Side-chain requirements for a minibinder against a DUF4864 protein

The target is a DUF4864 domain-containing protein from Burkholderiales, and the sequence used may represent only one domain of it. The binder is an 83-residue miniprotein with three helices.

Target sequence: MTALQQTLCRPGYSVGRLWRILALSLLAWAALLGPNAQAEVSAADRQSVQAVVQAQLDAFAADDAQGAFAFAAPNIRDMFGTADNFMAMVRQAYPVVYRPAALVFLAPQALETGLLQAVQMRDSSGKSWLAVYTLQRQPEANWLISSCVLVVVRSVGA

Starting binder sequence: SREELEKLAKERKELFREILPLIAEVVEKLNLPKESYDYFKERFEELDKKDVDDDETIEEVKEDIKIFKKSKKLLEEAKEAHN

Predicted structure:
């Protein structure tokens, strides 16, 4: 099994990746709880980042693989190589991102190397998720998505 | 160096271990679902058993530590604002 196959088939299982997921999950969760959080992110950057994430979600809804891939940062583009590979991964591993029934954008948080944008999502079965995006500003000043991790939110018991 | 990476990876573990009781305090004080604490505790327990990977870098571990420190500050502020 090649390293690329392992990456495509079993995302997020390296120790380093698990630590990053935990760190981003905690930051997203803590940001939800903050009172009047300091405005570290400009209104323009907040709007730009939310527009990028929404545009990628719209591209998934339209089954527009090239359009969705266009919002991926170079690290993701290098990992998947083609828009079709990227779309296949999203459909298989991230179905709530591929077809959310409802979503709510949370306040973005500054990171040293970019922004964290969390989005609360509901899937078709009613289960709640927190999609935690990181974005990096490119040399051309536009924002691209550098990662997305899912956290299961179990705020109400069955 | 490998020695520096292992030292930082240990710092990362100890920092999160320090944060767990703060998560518990916040869950209790803000009347949040206990499952939130259980999620973080369970994820940490799995990672606590593991050594740093060969492919982790000093820069990546340092960034995790910075994210955890920011998270800790936000949790402390959330707890204080509830007073």
């Amino acid at each position: 099994m090649t390293a690329l196959q392992q990456t495509l088939c079993r995302p997020g299982y390296s120790v380093g990746r698990l630590w990053r997921i935990l760190a981003l999950s905690l930051l997203a969760w803590a940001a939800l709880l903050g009172p009047n959080a300091q405005a570290e992110v400009s209104a323009a950057d907040r709007q730009s980042v939310q527009a990028v994430v929404q545009a990628q979600l719209d591209a998934f809804a339209a089954d527009d693989a090239q359009g969705a891939f266009a919002f991926a940062a170079p690290n993701i583009r290098d990992m998947f190589g083609t828009a079709d590979n990227f779309m296949a991964m999203v459909r298989q591993a991230y179905p709530v991102v591929y077809r959310p029934a409802a979503l709510v954008f949370l306040a973005p948080q500054a990171l040293e190397t970019g922004l964290l944008q969390a989005v609360q999502m509901r899937d078709s079965s009613g289960k709640s998720w927190l999609a935690v995006y990181t974005l990096q500003r490119q040399p051309e000043a536009n924002w691209l998505i550098s990662s997305c991790v899912l956290v299961v939110v179990r705020s109400v018991g069955a | 160096s490998r020695e520096e990476l292992e030292k930082l990876a240990k710092e990362r573990k100890e920092l999160f271990r320090e944060i767990l009781p703060l998560i518990a305090e916040v869950v209790e004080k803000l009347n949040l679902p206990k499952e939130s604490y259980d999620y973080f505790k369970e994820r940490f327990e799995e990672l606590d058993k593991k050594d740093v990977d060969d492919d982790e870098t000093i820069e990546e571990v340092k960034e995790d530590i910075k994210i955890f420190k920011k998270s800790k500050k936000l949790l402390e502020e959330a707890k204080e604002a509830h007073n």

The site centres on a largely hydrophobic target helix running from Val15 to Leu33, which presents Trp19, Leu22, Leu26, Leu27 and Trp29 along with the charged Arg20. Beside it lie Glu40, the segment from Gln109 to Glu112, and the stretch around Val151. All structures and effects described here come from computation, with no experimental measurement. Each mutant is built from, and compared with, the best design so far, called the incumbent.

1. Changing phenylalanine 40 to proline, glutamate 56 to asparagine and glutamate 77 to alanine seems not to matter for predicted binding. Phe40, in the binder's second helix, lies against target Leu22, Ser25, Leu26 and Trp29, whereas proline only grazes Leu22. Asn56 loosens a loop contact with target Gly16, and Ala77 sits closer to target Pro35. The contacts do not explain why losing so much hydrophobic packing is tolerated. The starting design remains the incumbent.

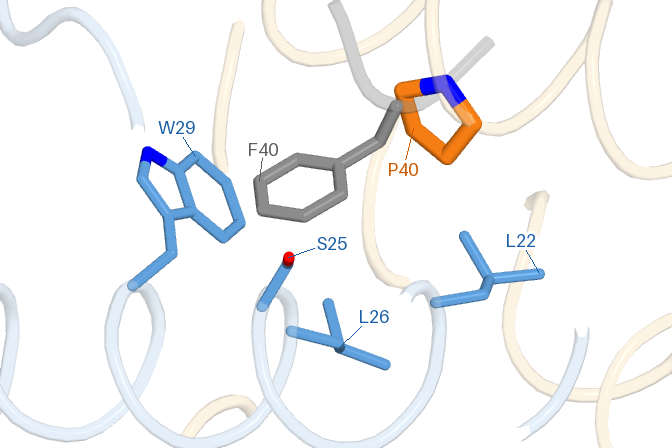
Phenylalanine 40 to proline beside target Leu22, Ser25, Leu26 and Trp29, with the old side chain gray, the new one orange and target residues blue. These views use one predicted model apiece and draw its polar contacts as dashes; the description keeps to bonds found in a majority of the models.

2. Mutating serine 36 to aspartate and lysine 66 to arginine gives a gain in predicted affinity. In the second helix, Asp36 keeps serine's contact with target Trp29 and adds a hydrogen bond, as suits a carboxylate near an indole NH. In the third helix, Arg66 preserves lysine's salt bridge to target Glu112. The new hydrogen bond is a plausible cause, but neither mutation is tested alone. Both are carried forward.

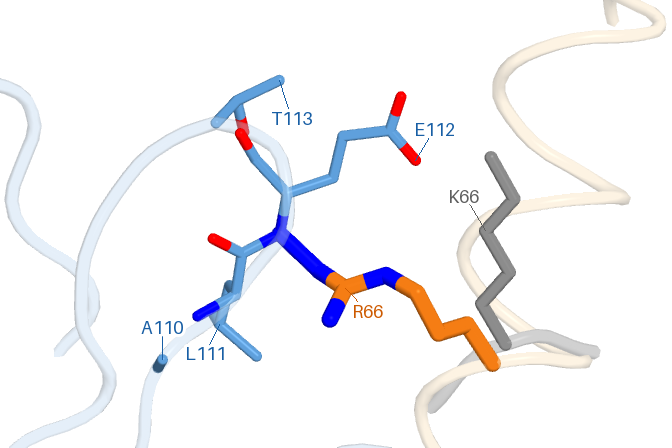
Lysine 66 to arginine beside target Ala110, Leu111, Glu112 and Thr113.

3. The leucine 32 to arginine mutant, set against the incumbent, is predicted to be a stronger binder. Leu32, in the loop after the first helix, touches target Trp29 and Leu33. Arginine keeps the Leu33 contact and forms a hydrogen bond to the backbone of target Arg154, while binder Val26 now meets Trp29. A long side chain with a polar tip appears to suit this edge of the site, where it can touch the hydrophobic helix and also reach a neighbouring loop. This mutant becomes the incumbent.

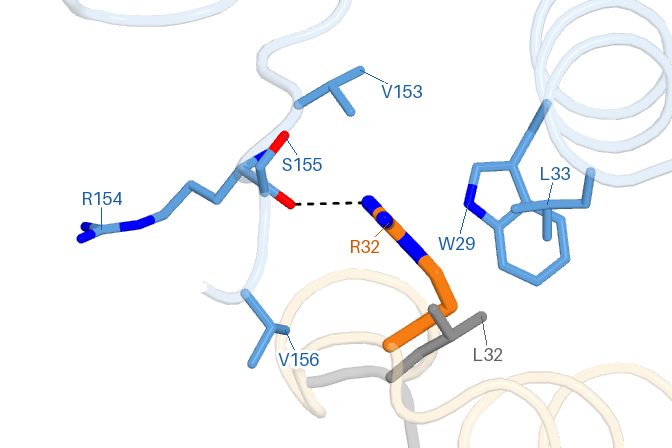
Leucine 32 to arginine among target Trp29, Leu33, Val153 and Arg154.

4. With isoleucine 19 changed to valine, modelled binding is on par with that of the incumbent. Ile19, in the first helix, rests against target Leu26, which the shorter valine scarcely reaches. Other binder residues also surround Leu26, so this contact is probably dispensable. The mutation is not adopted here.

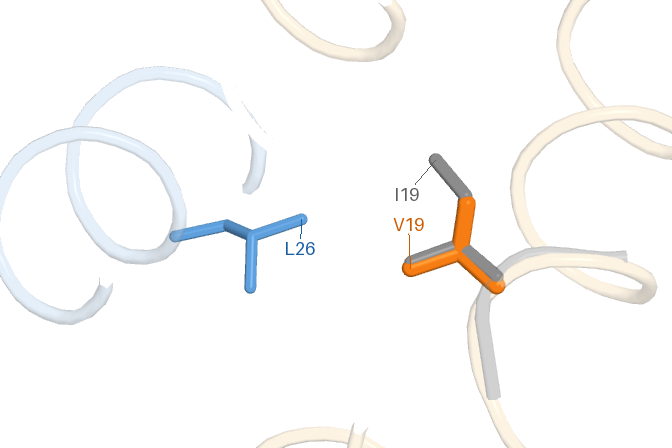
Isoleucine 19 to valine beside target Leu26.

5. For serine 71 to histidine, the predicted consequence for complex formation is a large loss. Ser71, in the third helix, touches target Leu26 and hydrogen-bonds to the backbone of Leu27. Histidine contacts both leucines but forfeits that bond. Contacts also shift elsewhere, with binder Phe16 leaving target Leu26 and binder Glu63 leaving target Glu112. The ring is probably too bulky for so close an approach between helices. Serine is retained.

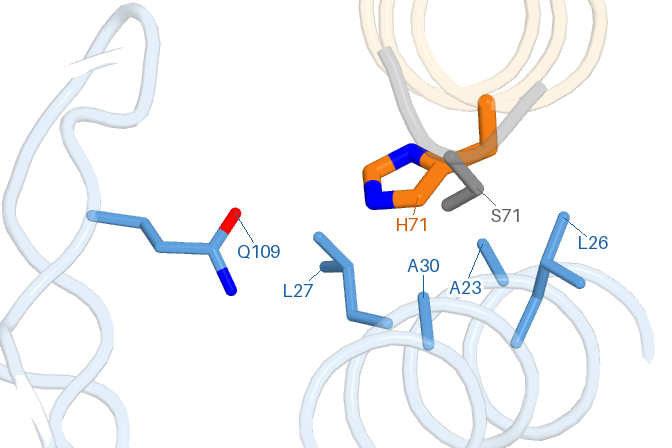
Serine 71 to histidine among target Ala23, Leu26, Leu27 and Ala30.

6. Introduced together, valine 27 to glycine, asparagine 31 to valine and glutamate 56 to proline severely impair predicted binding. Gly27, in the first helix, loses valine's contact with target Trp29, and binder Val26 also withdraws from that ring. In the loops, Val31 gives up a faint contact with target Val156, Pro56 leaves target Gly16, and binder Asp53 releases target Val15. Uncovering Trp29 and altering backbone flexibility may both contribute, though the mutations cannot be separated. The incumbent stands.

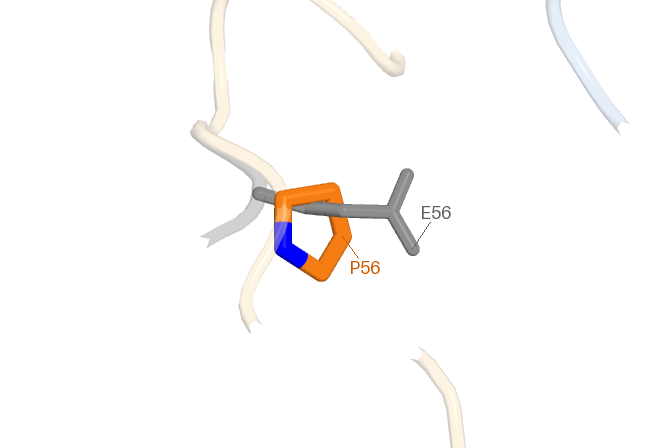
Glutamate 56 to proline, with the old binder laid onto the new pose and no target residue near enough to draw.

7. The combination of arginine 43 to histidine, glutamate 56 to arginine and glutamate 63 to aspartate appears to make little difference to computed binding. His43, in the second helix, trades a glancing contact with target Leu22 for one with Leu8, and Arg56 still touches target Gly16. In the third helix, the shorter Asp63 loses glutamate's packing against target Arg20 and Glu112 and its hydrogen bond to the Glu112 backbone, while remaining near that like charge. These Glu63 contacts therefore seem expendable, at least in this combination. None of the mutations is kept.

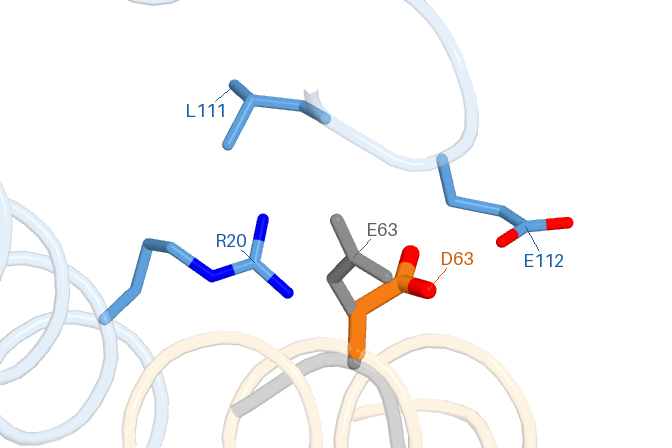
Glutamate 63 to aspartate near target Arg20, Leu111 and Glu112.

8. Mutating phenylalanine 44 to tryptophan, glutamate 77 to phenylalanine and alanine 78 to leucine brings a loss of predicted affinity. Trp44, in the second helix, meets target Trp19 as phenylalanine does. Late in the third helix, Leu78 adds target Ala30 to alanine's contact with Leu33, but Phe77 largely loses touch with target Pro35. Binder Glu63 also parts from target Glu112. The added bulk may disturb how the helices seat, although no single mutation can be blamed. The incumbent is unchanged.

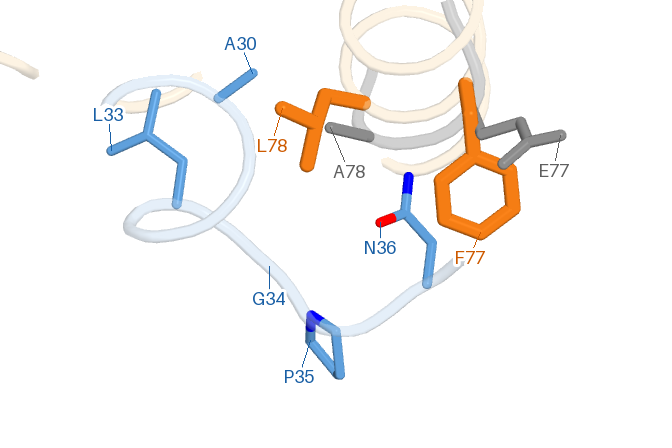
Alanine 78 to leucine and glutamate 77 to phenylalanine near target Ala30, Leu33 and Pro35.

9. The mutant carrying phenylalanine 40 to leucine and leucine 47 to tryptophan is expected to bind more weakly than the incumbent. Both positions lie in the second helix. Leu40 retains only faint contacts with target Leu22 and Leu26, while Trp47 adds Leu22 to leucine's contacts with target Leu18 and Trp19. Binder Asp64 loses Trp19. Because proline at position 40 is tolerated in the first mutant, the missing phenyl ring is not clearly responsible, and crowding by Trp47 is also possible. Neither mutation is retained.

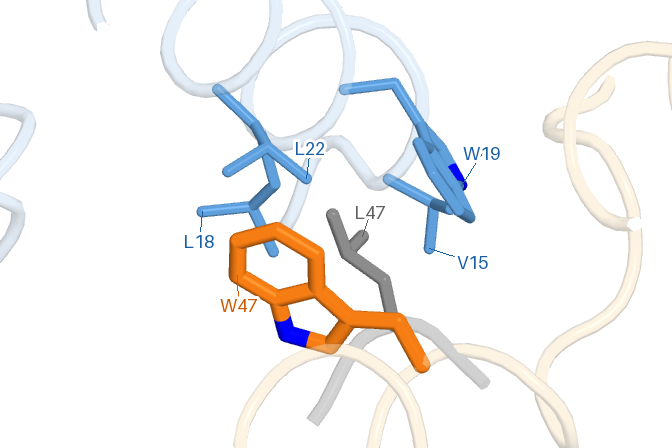
Leucine 47 to tryptophan among target Val15, Leu18, Trp19 and Leu22.

10. With arginine 12 to leucine, glutamate 63 to lysine and alanine 78 to serine, modelled binding is weaker than that of the incumbent. Leu12, in the first helix, preserves arginine's contact with target Trp19. Lys63 might be expected to pair with target Glu112, yet it only brushes that residue and Arg20, losing glutamate's backbone hydrogen bond. Ser78 slackens the contact with target Leu33, and binder Phe16 leaves target Leu26. A new salt bridge from binder Glu60 to target Arg20 apparently fails to offset this general loosening. The mutant is discarded.

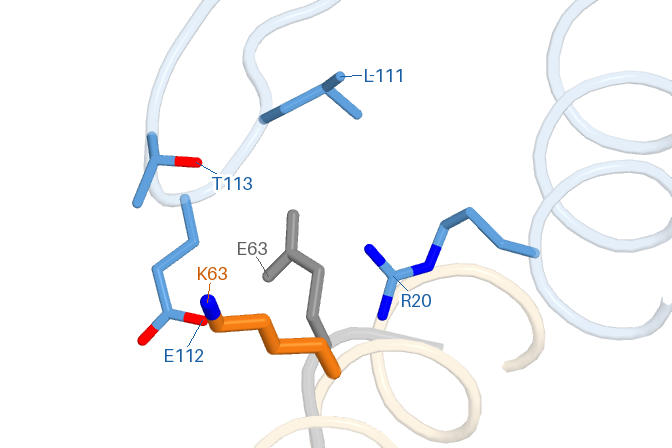
Glutamate 63 to lysine near target Arg20, Glu112 and Thr113.

11. Asparagine 31 to glycine, lysine 50 to leucine and leucine 74 to isoleucine together make no appreciable difference to predicted complex formation. Gly31, like asparagine, only skims target Val156. Leu50, in the second loop, meets target Val15 as the hydrocarbon stem of lysine does. Ile74, in the third helix, reproduces leucine's contact with target Ala30. The unchanged partners fit the unchanged outcome, and the incumbent stays.

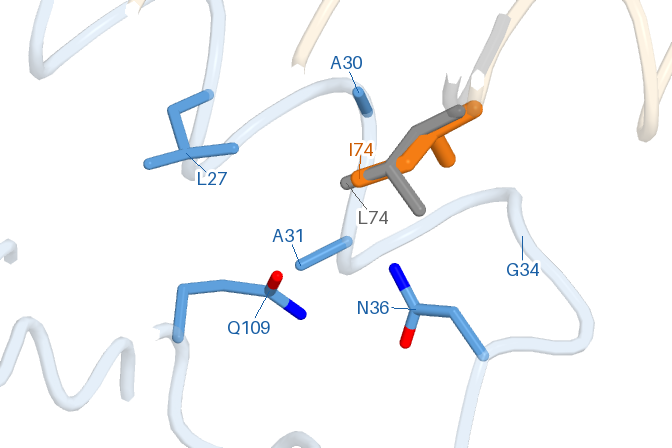
Leucine 74 to isoleucine near target Leu27, Ala30, Ala31 and Gln109.

12. Placed in the incumbent, arginine 12 to phenylalanine and lysine 70 to tyrosine greatly impair predicted binding. The mutant cannot be positioned reliably on the target, so its contacts are unknown. In the incumbent, Arg12 lies against target Trp19, while Lys70, in the third helix, runs along target Leu27 and Gln109 and forms a salt bridge with Glu40. Tyrosine cannot supply that charge, which may matter, but Phe12 could equally contribute. Both original residues are kept.

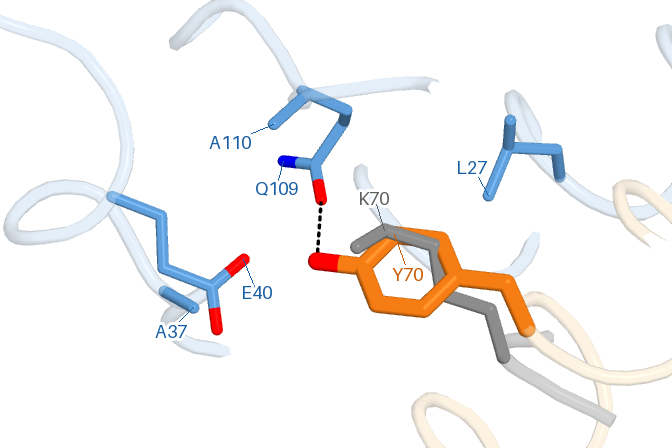
Lysine 70 to tyrosine near target Leu27, Glu40, Gln109 and Ala110.

13. Changing arginine 12 to glutamine, isoleucine 23 to proline and phenylalanine 40 to valine seems to hurt computed binding severely. No dependable binding geometry emerges. The original side chains cover much of the target helix, Arg12 at Trp19, and Ile23 and Phe40 around Leu26 and Trp29. Proline may also break the binder's first helix, since it cannot donate a backbone hydrogen bond, but this remains an inference from a combined change. The incumbent is retained.

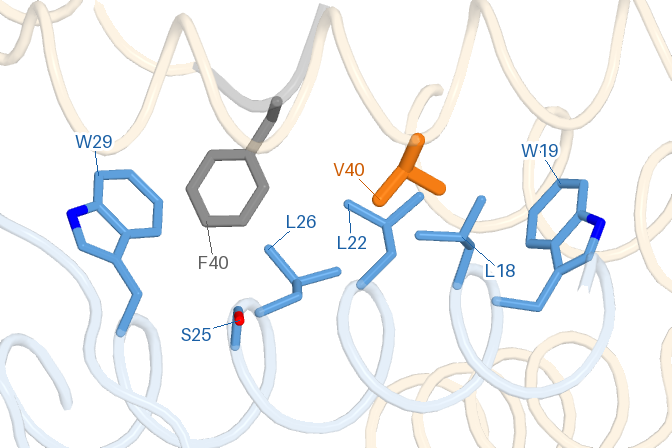
Phenylalanine 40 to valine, with the mutant laid onto the earlier pose, near target Leu22, Ser25, Leu26 and Trp29.

14. Mutating glutamate 6 to lysine, isoleucine 19 to valine and leucine 74 to methionine yields a gain in predicted affinity. Position 6, in the first helix, makes no lasting target contact with either residue, and Val19 again only grazes target Leu26. Where Leu74 touches just target Ala30, the longer, flexible methionine also reaches Leu27, Ala31 and Gln109. Binder Glu35 gains a salt bridge to target Arg154, while binder Glu77 leaves Pro35. Since Val19 alone is neutral, Met74 is the likeliest contributor, although an effect of Lys6 is not excluded. All three mutations are carried forward.

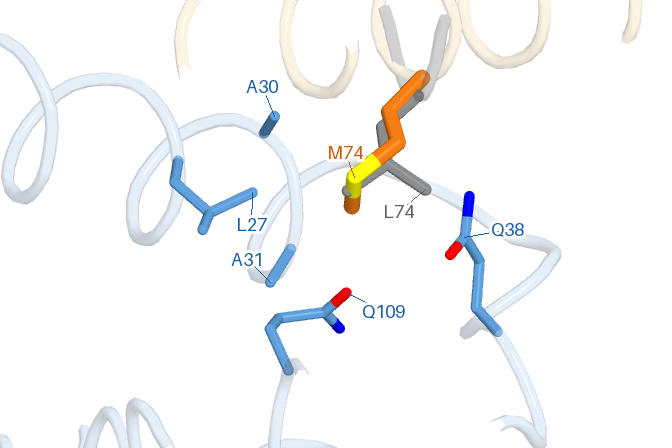
Leucine 74 to methionine among target Leu27, Ala30, Ala31 and Gln109.

15. The tyrosine 39 to phenylalanine mutant, compared with the new incumbent, is predicted to be an equivalent binder. In the second helix, Phe39 keeps tyrosine's contact with target Val151 and adds Ser25, while binder Phe68 loses target Leu22. The hydroxyl group appears unnecessary, but removing it offers no advantage, and tyrosine stays.

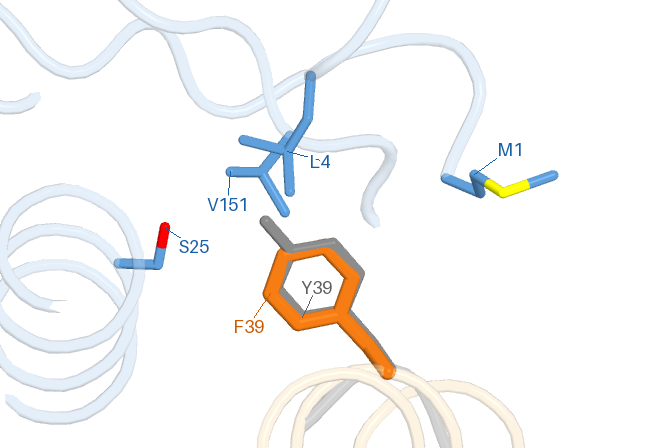
Tyrosine 39 to phenylalanine near target Leu4, Ser25 and Val151.

16. With phenylalanine 16 to methionine, lysine 50 to isoleucine and arginine 66 to glutamate, modelled binding is weaker than that of the incumbent. Met16, in the first helix, keeps target Leu22 but loses Leu26, and Ile50 maintains the contact with target Val15. Glu66 abandons the salt bridge to target Glu112, whose charge it now shares, and binder Glu63 exchanges its hydrogen bond there for a salt bridge to target Arg20. Reduced packing and charge reversal are both credible causes. The mutant is not adopted.

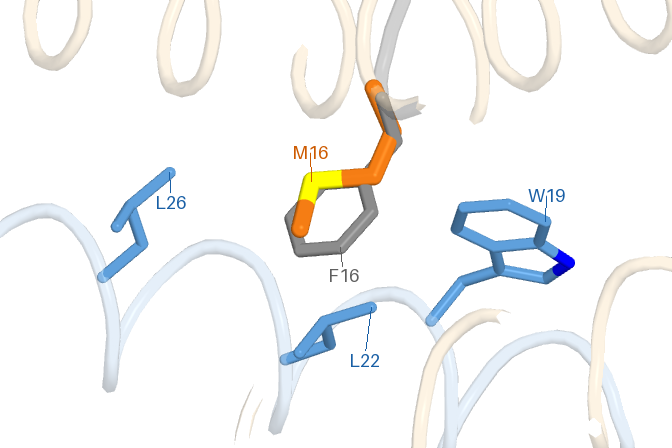
Phenylalanine 16 to methionine beside target Trp19, Leu22 and Leu26.

The best design overall is the fourteenth mutant, which carries Lys6, Val19, Arg32, Asp36, Arg66 and Met74. Its interface is modelled with confidence, and it is predicted to bind far better than the starting design.

Final binder sequence: SREELKKLAKERKELFREVLPLIAEVVEKLNRPKEDYDYFKERFEELDKKDVDDDETIEEVKEDIRIFKKSKKMLEEAKEAHN

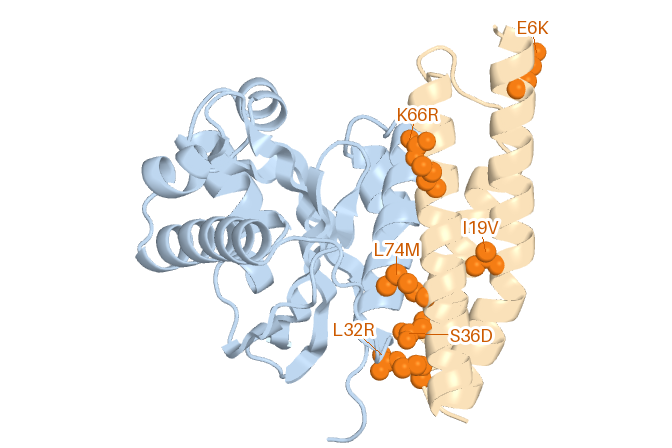
The final complex, with the target pale blue, the binder pale orange and the side chains that differ from the start as orange spheres.

For this target, the predictions favor hydrophobic coverage of the helix from Trp19 to Ala30, bordered by polar contacts. Binder Phe16, Ile23, Val27, Phe40, Phe44, Leu47, Ile67, Phe68 and Leu75 provide that coverage, although none is individually shown to be essential. The clearest preferences, drawn from single mutations, are for a small serine at position 71, close to the target Leu27 backbone, and a long arginine at position 32, reaching the target Arg154 backbone. Combined mutations suggest a hydrogen-bond acceptor at 36 for target Trp29, a flexible methionine at 74, and positive charges at 66 and 70 facing target Glu112 and Glu40. Positions 19 and 39 tolerate conservative changes. The predictions argue against a bulky residue at 71 and, less conclusively, against proline or glycine in the first helix's contact face, tryptophan at 44 or 47, and removal of the charges that complement the target's glutamates.